Editing a minibinder against a Bacteroidota ATP-dependent zinc protease

The target is an ATP-dependent zinc protease from Bacteroidota, possibly a single domain of it.

Target sequence: MNRKRILIGRKDIADFPELGLNEIEVKVDSGAYTSSFHCASINKHMEGEQEVIRCIFLDPDHPQYHEKEFCFDHFNIRKVKSSNGIVEERFSIFTKIEIFDETFTVELTLTERADMKHPVLLGRKFTSKKFLIDTSRKNLSFNKKIIQVEI

Starting binder sequence: EVRIDGVVISVENDDDGNAEIVVEGLENLSPSRRKRFKKFIRKVRKQLKEMNRNPEKYLYVVFKVKYKDKRFTLDFYWSDKEGRYDSYAEELN

Here is the predicted structure of the unmutated complex.
């Protein structure tokens, strides 16, 4: 490994610049492989001859909920195993997440059944090889302070 | 640890568990460069004193340091479990 892994706690705050969502609660979920983002609605449509996914992120009770409908013409279908052992299919998209002053690409399954306090769950696909997880810590990225020094 | 111009820079905890910067090899520098390094060390130590007294305010602090064309960081992560900082020094270039 050519790069030291970044220490991340059990939860933090991150930005999603392509979605125009800032300071969004994220939770590290080591029990999940693929990350997820909670949506108030998710629908597949045909727009002309192109399949698209339209969704509204977050819930009406969330401070940043703005009813903006996002349209994605590049998406995947992922099989996700629930805690009950039932496999379901979810749409997924790729987008950018900003955390620890770095921008990463993340795959997010879209779901209507996520944790309302933490609308984003970061799974092992995202965290592996990039982060060391310490569940005794929280909000390390959000609390990060940088002091510039020149010798 | 970071090594530049015969100087070795590391970060650790002292015997009391306080975050500390350790610099060796200042005698390998010109008087002018040695003076610059001592000023840098004092600046870091002043900040570390504040951090060690107020860890709840300084949960994660990174010194981004530039020296000539070289850059390195000194990272300090507060550990509630151990009651002290975990720290490391890392070259960027």
């Amino acid at each position: 490994m050519n790069r030291k892994r970044i220490l991340i706690g059990r939860k933090d705050i991150a930005d999603f610049p392509e979605l125009g969502l800032n300071e969004i609660e994220v939770k590290v979920d080591s029990g999940a492989y693929t990350s997820s983002f909670h949506c108030a609605s998710i629908n597949k449509h045909m727009e002309g001859e192109q399949e698209v996914i339209r969704c509204i992120f977050l819930d009406p009770d969330h401070p940043q909920y703005h009813e903006k409908e996002f349209c994605f013409d590049h998406f995947n279908i992922r099989k996700v195993k629930s805690s009950n052992g039932i496999v379901e299919e979810r749409f997924s998209i790729f987008t950018k997440i900003e955390i620890f002053d770095e921008t990463f690409t993340v795959e997010l399954t879209l779901t209507e059944r996520a944790d309302m306090k933490h609308p984003v769950l970061l799974g092992r696909k995202f965290t592996s090889k990039k982060f060391l997880i310490d569940t005794s810590r929280k909000n390390l990225s959000f609390n990060k302070k940088i002091i510039q020094v020149e010798i | 640890e970071v090594r530049i111009d015969g100087v070795v820079i590391s970060v650790e905890n002292d015997d009391d568990g306080n975050a500390e910067i350790v610099v060796e090899g200042l005698e390998n520098l010109s008087p002018s460069r040695r003076k610059r390094f001592k000023k840098f060390i004092r600046k870091v130590r002043k900040q570390l004193k504040e951090m060690n007294r107020n860890p709840e305010k300084y949960l994660y602090v990174v010194f981004k340091v530039k020296y000539k064309d070289k850059r390195f960081t000194l990272d300090f992560y507060w550990s509630d479990k151990e009651g002290r900082y975990d720290s490391y020094a890392e070259e960027l270039n």

All structures and outcomes here are computed predictions, untested by experiment.

Step 1. Consider V to E at position 65 and Y to M at position 67, in the binder's fourth strand, where both old residues rest against target I151. Relative to the running best, here the starting design, predicted affinity is sharply lowered. No reliable bound structure emerges. A charge beside isoleucine is a plausible cause, but either edit could be responsible.

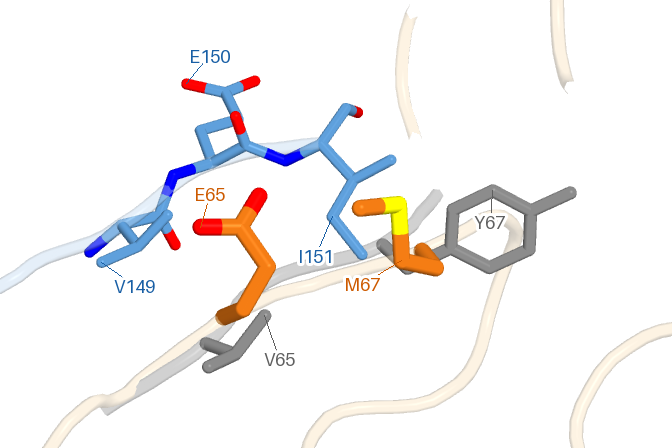
V to E at position 65 and Y to M at position 67 are overlaid on the earlier pose near target V149, E150 and I151, with old side chains gray, new ones orange and target residues blue. Dashes in these pictures mark polar contacts in a single prediction; the description keeps to bonds found in a majority of the models.

Step 2. The edits are V to T at position 62 and S to Q at position 79. Binder V62 touches target K144 and makes backbone hydrogen bonds with K145 and I147, while binder S79 grazes target R137. As a result of these edits, predicted affinity decreases steeply. The binder's placement becomes uncertain, and this step cannot separate the two effects.

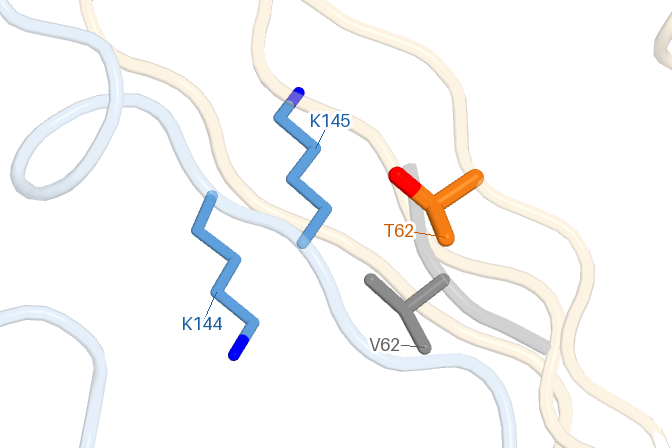
V to T at position 62 is overlaid on the earlier pose beside target K144 and K145.

Step 3. Next come Q to Y at position 47 and K to Q at position 64. Binder Q47, in the first helix, touches target I147; binder K64 lies against target I146 and Q148. Versus the running best, this variant is predicted to bind about equally well. Both positions keep their contacts, and Q64 adds a hydrogen bond to target Q148, to no evident advantage. The edits are dropped.

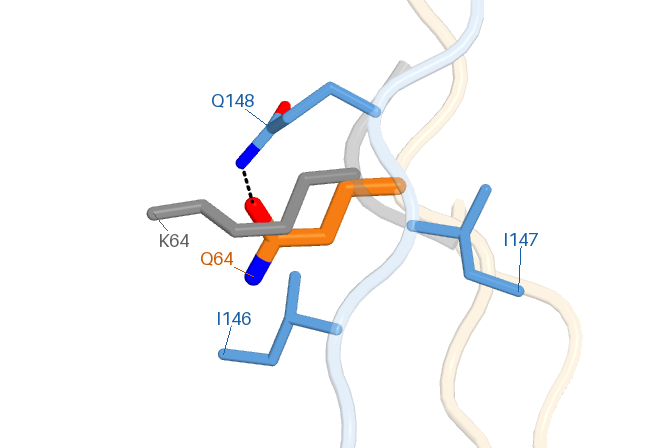
K to Q at position 64 is shown with target I146, I147 and Q148.

Step 4. Consider N to K at position 28, a binder loop site without lasting target contact. Relative to the running best, predicted affinity is neither raised nor lowered. The lysine also stays clear of the target, which probably explains the indifference, and it is not kept.

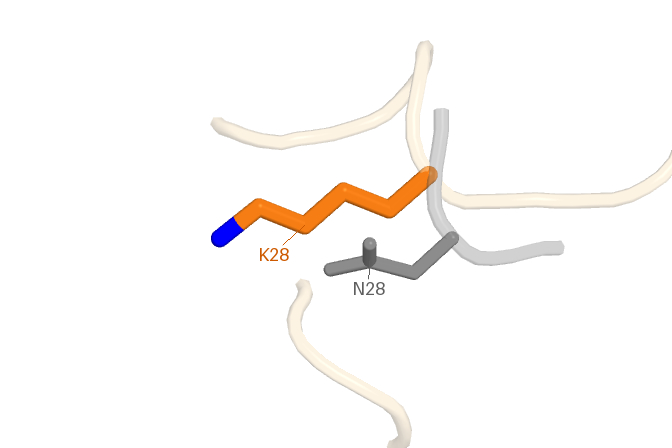
N to K at position 28 is shown, with no target residue near enough to draw.

Step 5. The edits are F to L at position 63 and Y to K at position 67, whose rings lie against target I147 and I151 respectively. As a result, computed affinity decreases greatly. No dependable complex is modelled. Losing aromatic cover for these isoleucines may be the cause, though neither edit is tested alone.

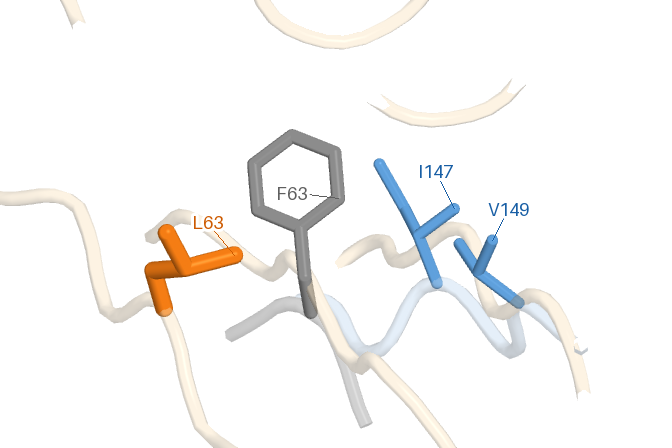
F to L at position 63 is overlaid on the earlier pose near target I147 and V149.

Step 6. Next come F to H at position 40 and L to V at position 59. Binder F40, in the first helix, covers target V149 and I151, and binder L59, in a loop, touches target N143. Versus the running best, this variant is predicted to be the stronger binder. Both positions keep those contacts, H40 adds a hydrogen bond to the backbone of target E150, and binder F63 and V65 now reach target V149. A ring that can also hydrogen-bond may suit this strand edge, but the credit cannot be divided. Both edits carry forward.

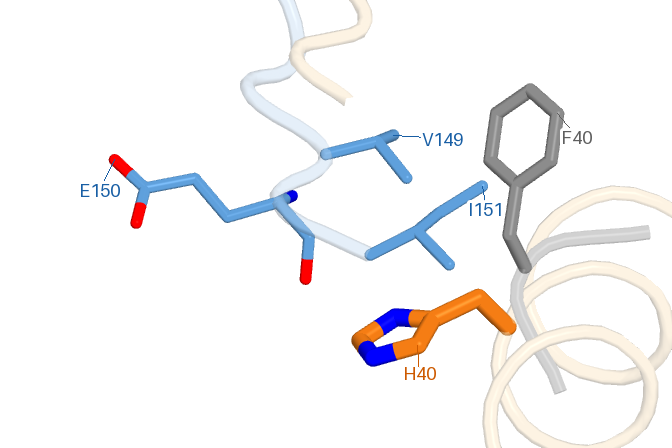
F to H at position 40 is shown with target V149, E150 and I151.

Step 7. Consider K to E at position 64, where the lysine touches target I146 and its backbone pairs with I147 and V149. Relative to the running best, predicted affinity is essentially unchanged. Glutamate preserves these contacts and hydrogen-bonds to target Q148. Charge seems to matter little here, and lysine stays.

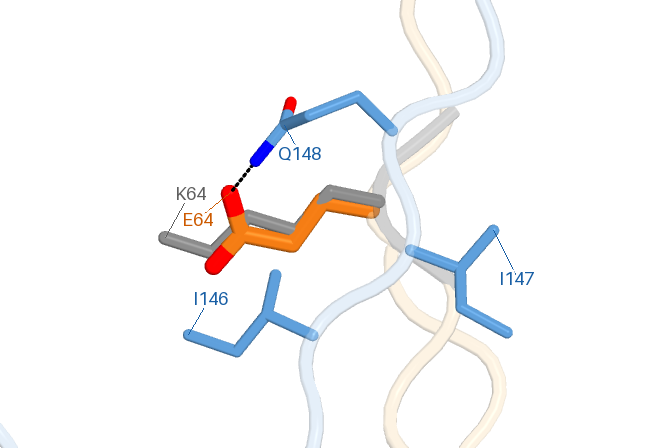
K to E at position 64 is shown with target I146, I147 and Q148.

Step 8. The edit is V to A at position 59, where the valine leans on target N143. As a result, predicted affinity increases. A59 touches target L140, and binder E56, A59 and Y60 all gain hydrogen bonds to target N143, the latter two backbone to backbone. A smaller side chain probably lets the chains draw together and extend their pairing. Alanine joins the running best.

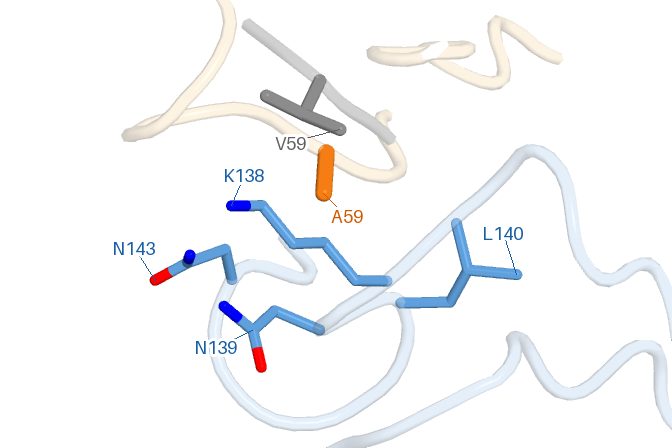
V to A at position 59 is shown with target K138, N139, L140 and N143.

Step 9. Next come F to Y at position 37 and E to F at position 56. Binder F37 meets target I151 from the first helix, while binder E56, in a loop, forms a salt bridge with target K138 and a backbone hydrogen bond to N143. Versus the running best, this variant is predicted to be much the weaker binder. No trustworthy pose results. Phenylalanine cannot form the salt bridge, and the added hydroxyl at 37 might also fit poorly.

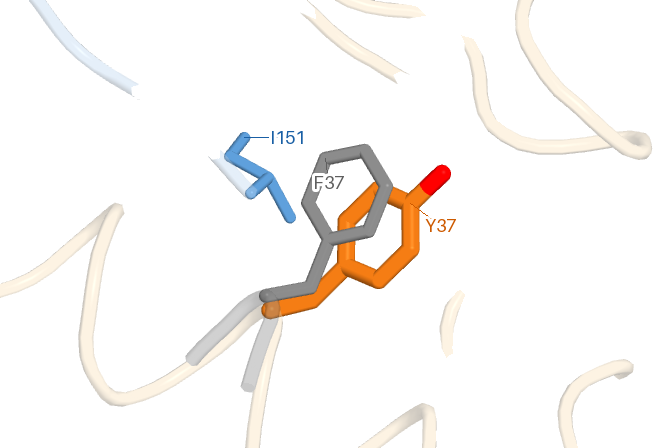
F to Y at position 37 is overlaid on the earlier pose beside target I151.

Step 10. Consider V to T at position 62 alone, where valine's backbone pairs with target K145 and I147. Relative to the running best, predicted affinity is greatly lowered. That pairing survives, but binder A59 loses its contacts with target L140 and N143, and binder E56 loses its bond to N143. Threonine resembles valine in shape, so its polarity may be what unsettles this stretch. This edit could also account for step 2.

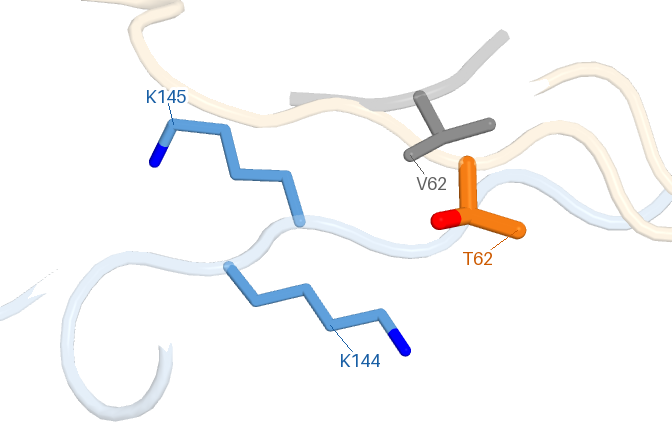
V to T at position 62 is shown with target K144 and K145.

Step 11. The edit is V to Q at position 65, where valine nestles against target V149 and I151. As a result, predicted affinity decreases sharply. Glutamine only brushes those residues, and binder F63 loses contact with target V149. A polar side chain apparently suits this hydrophobic patch poorly, consistent with the glutamate in step 1.

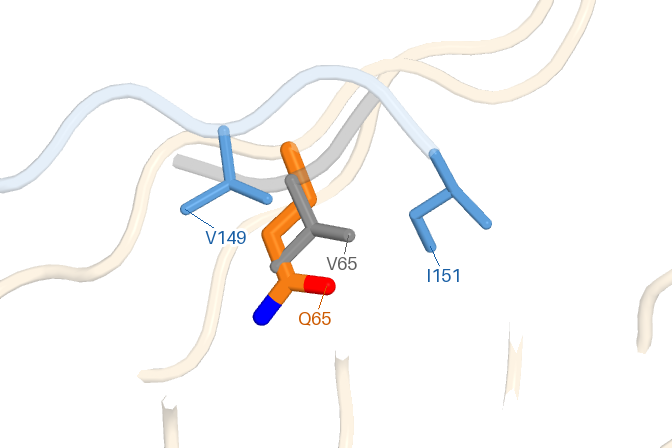
V to Q at position 65 is shown with target V149 and I151.

Step 12. Next comes D to M at position 86, in the binder's sixth strand, where aspartate forms a salt bridge with target R137. Versus the running best, this variant is expected to bind far more weakly. No convincing bound arrangement is found. Methionine cannot balance arginine's charge, suggesting that the salt bridge is an important anchor.

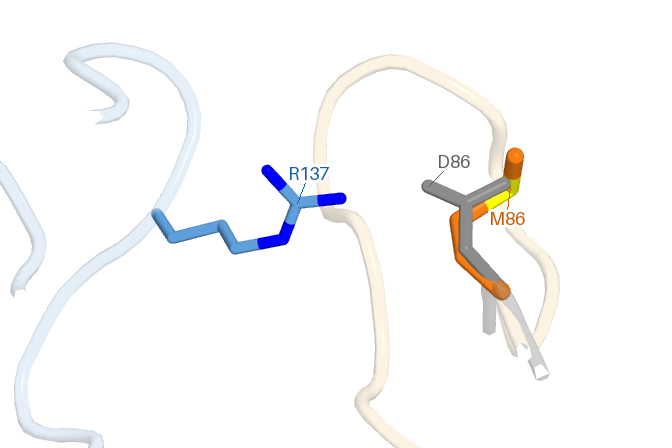
D to M at position 86 is overlaid on the earlier pose beside target R137.

Step 13. Consider E to F at position 56 alone, replacing the charged partner of target K138. Relative to the running best, predicted affinity is lowered substantially. The backbone bond to target N143 remains, but the salt bridge disappears and binder S79 lets go of target S136 and R137. The glutamate may help seat the binder on this target loop, and its loss could explain step 9 without any effect from position 37.

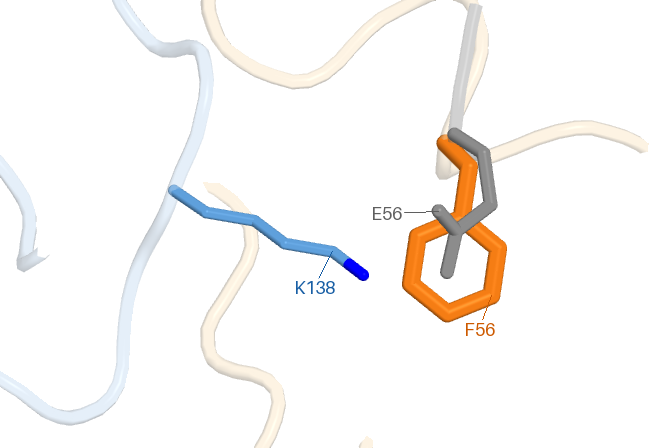
E to F at position 56 is shown with target K138.

Step 14. The edit is Q to H at position 47, where glutamine rests on target I147. As a result, predicted affinity increases, and histidine is kept. It touches the same isoleucine, so the contacts do not explain the gain. A ring alone may not suffice, since tyrosine here brought no benefit alongside the other edit in step 3.

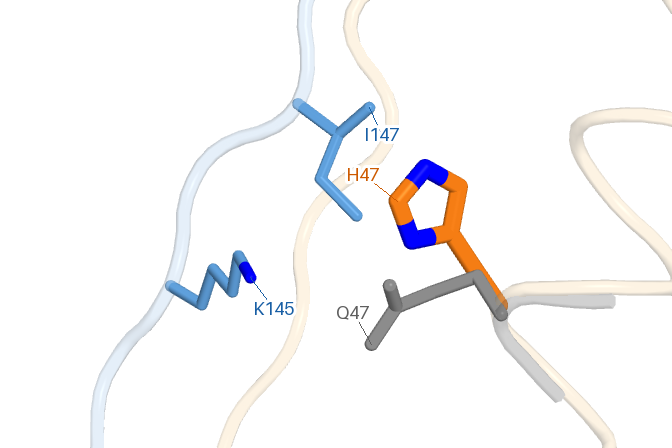
Q to H at position 47 is shown with target K145 and I147.

Step 15. Next come K to Y at position 81 and E to R at position 91. Binder K81, in a loop, touches target S136 and the similarly charged R10; binder E91 has no persistent target contact. Versus the running best, this variant is predicted to be an equally good binder. Y81 lies against target T135 and S136, and R91 still makes no lasting contact. Relief from repulsion may be offset by binder E56 losing its salt bridge and binder S79 losing some contacts. Neither edit is kept.

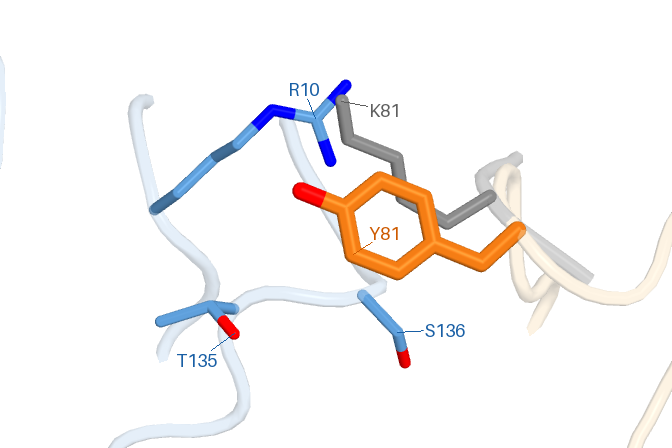
K to Y at position 81 is shown with target R10, T135 and S136.

Step 16. Consider K to E at position 64 in the current running best, where lysine touches target I146 and Q148. Relative to that design, predicted affinity is neither raised nor lowered. Glutamate again hydrogen-bonds to target Q148 and preserves the strand pairing, suggesting that the backbone does most of the work here. Lysine stays.

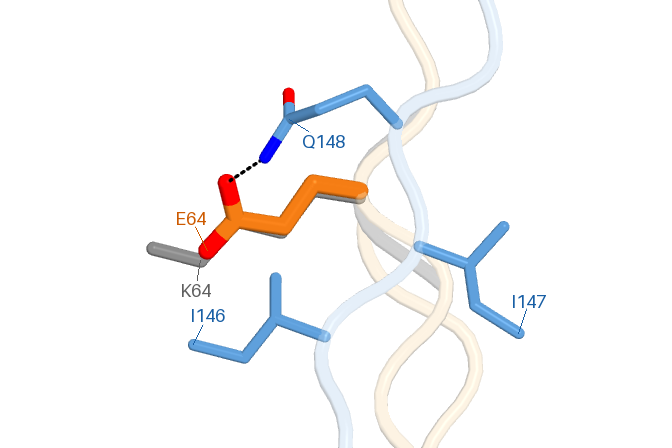
K to E at position 64 is shown with target I146, I147 and Q148.

The best design overall comes from step 14 and carries F to H at position 40, Q to H at position 47 and L to A at position 59. Its interface is confidently modelled, and it is predicted to bind far better than the starting design.

Final binder sequence: EVRIDGVVISVENDDDGNAEIVVEGLENLSPSRRKRFKKHIRKVRKHLKEMNRNPEKYAYVVFKVKYKDKRFTLDFYWSDKEGRYDSYAEELN

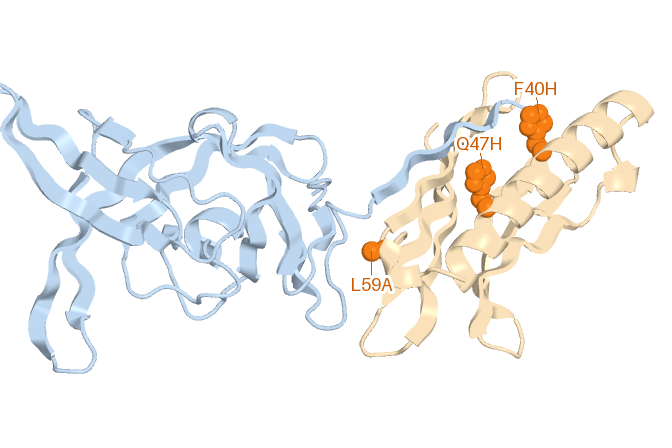
The final complex shows the target in pale blue, the binder in pale orange and the side chains that differ from the start as orange spheres.

For this target, the predictions favor a binder whose residues 59 to 66 pair backbone to backbone with target N143 through I151. They favor small alanine at binder position 59, nonpolar valine at 62 and 65, and histidine at 47. Histidine at 40 also appears in the best design, though it was never tested alone. Binder F37, F63 and Y67 cover target I147 and I151 and are prudent to retain, although they were changed only in paired edits.

At the neighboring target loop, the predictions favor acidic side chains at binder positions 56 and 86, facing target K138 and R137. Binder position 64 tolerates lysine, glutamate and apparently glutamine. The changes to avoid are polar residues at 62 or 65 and hydrophobic replacements for either acid.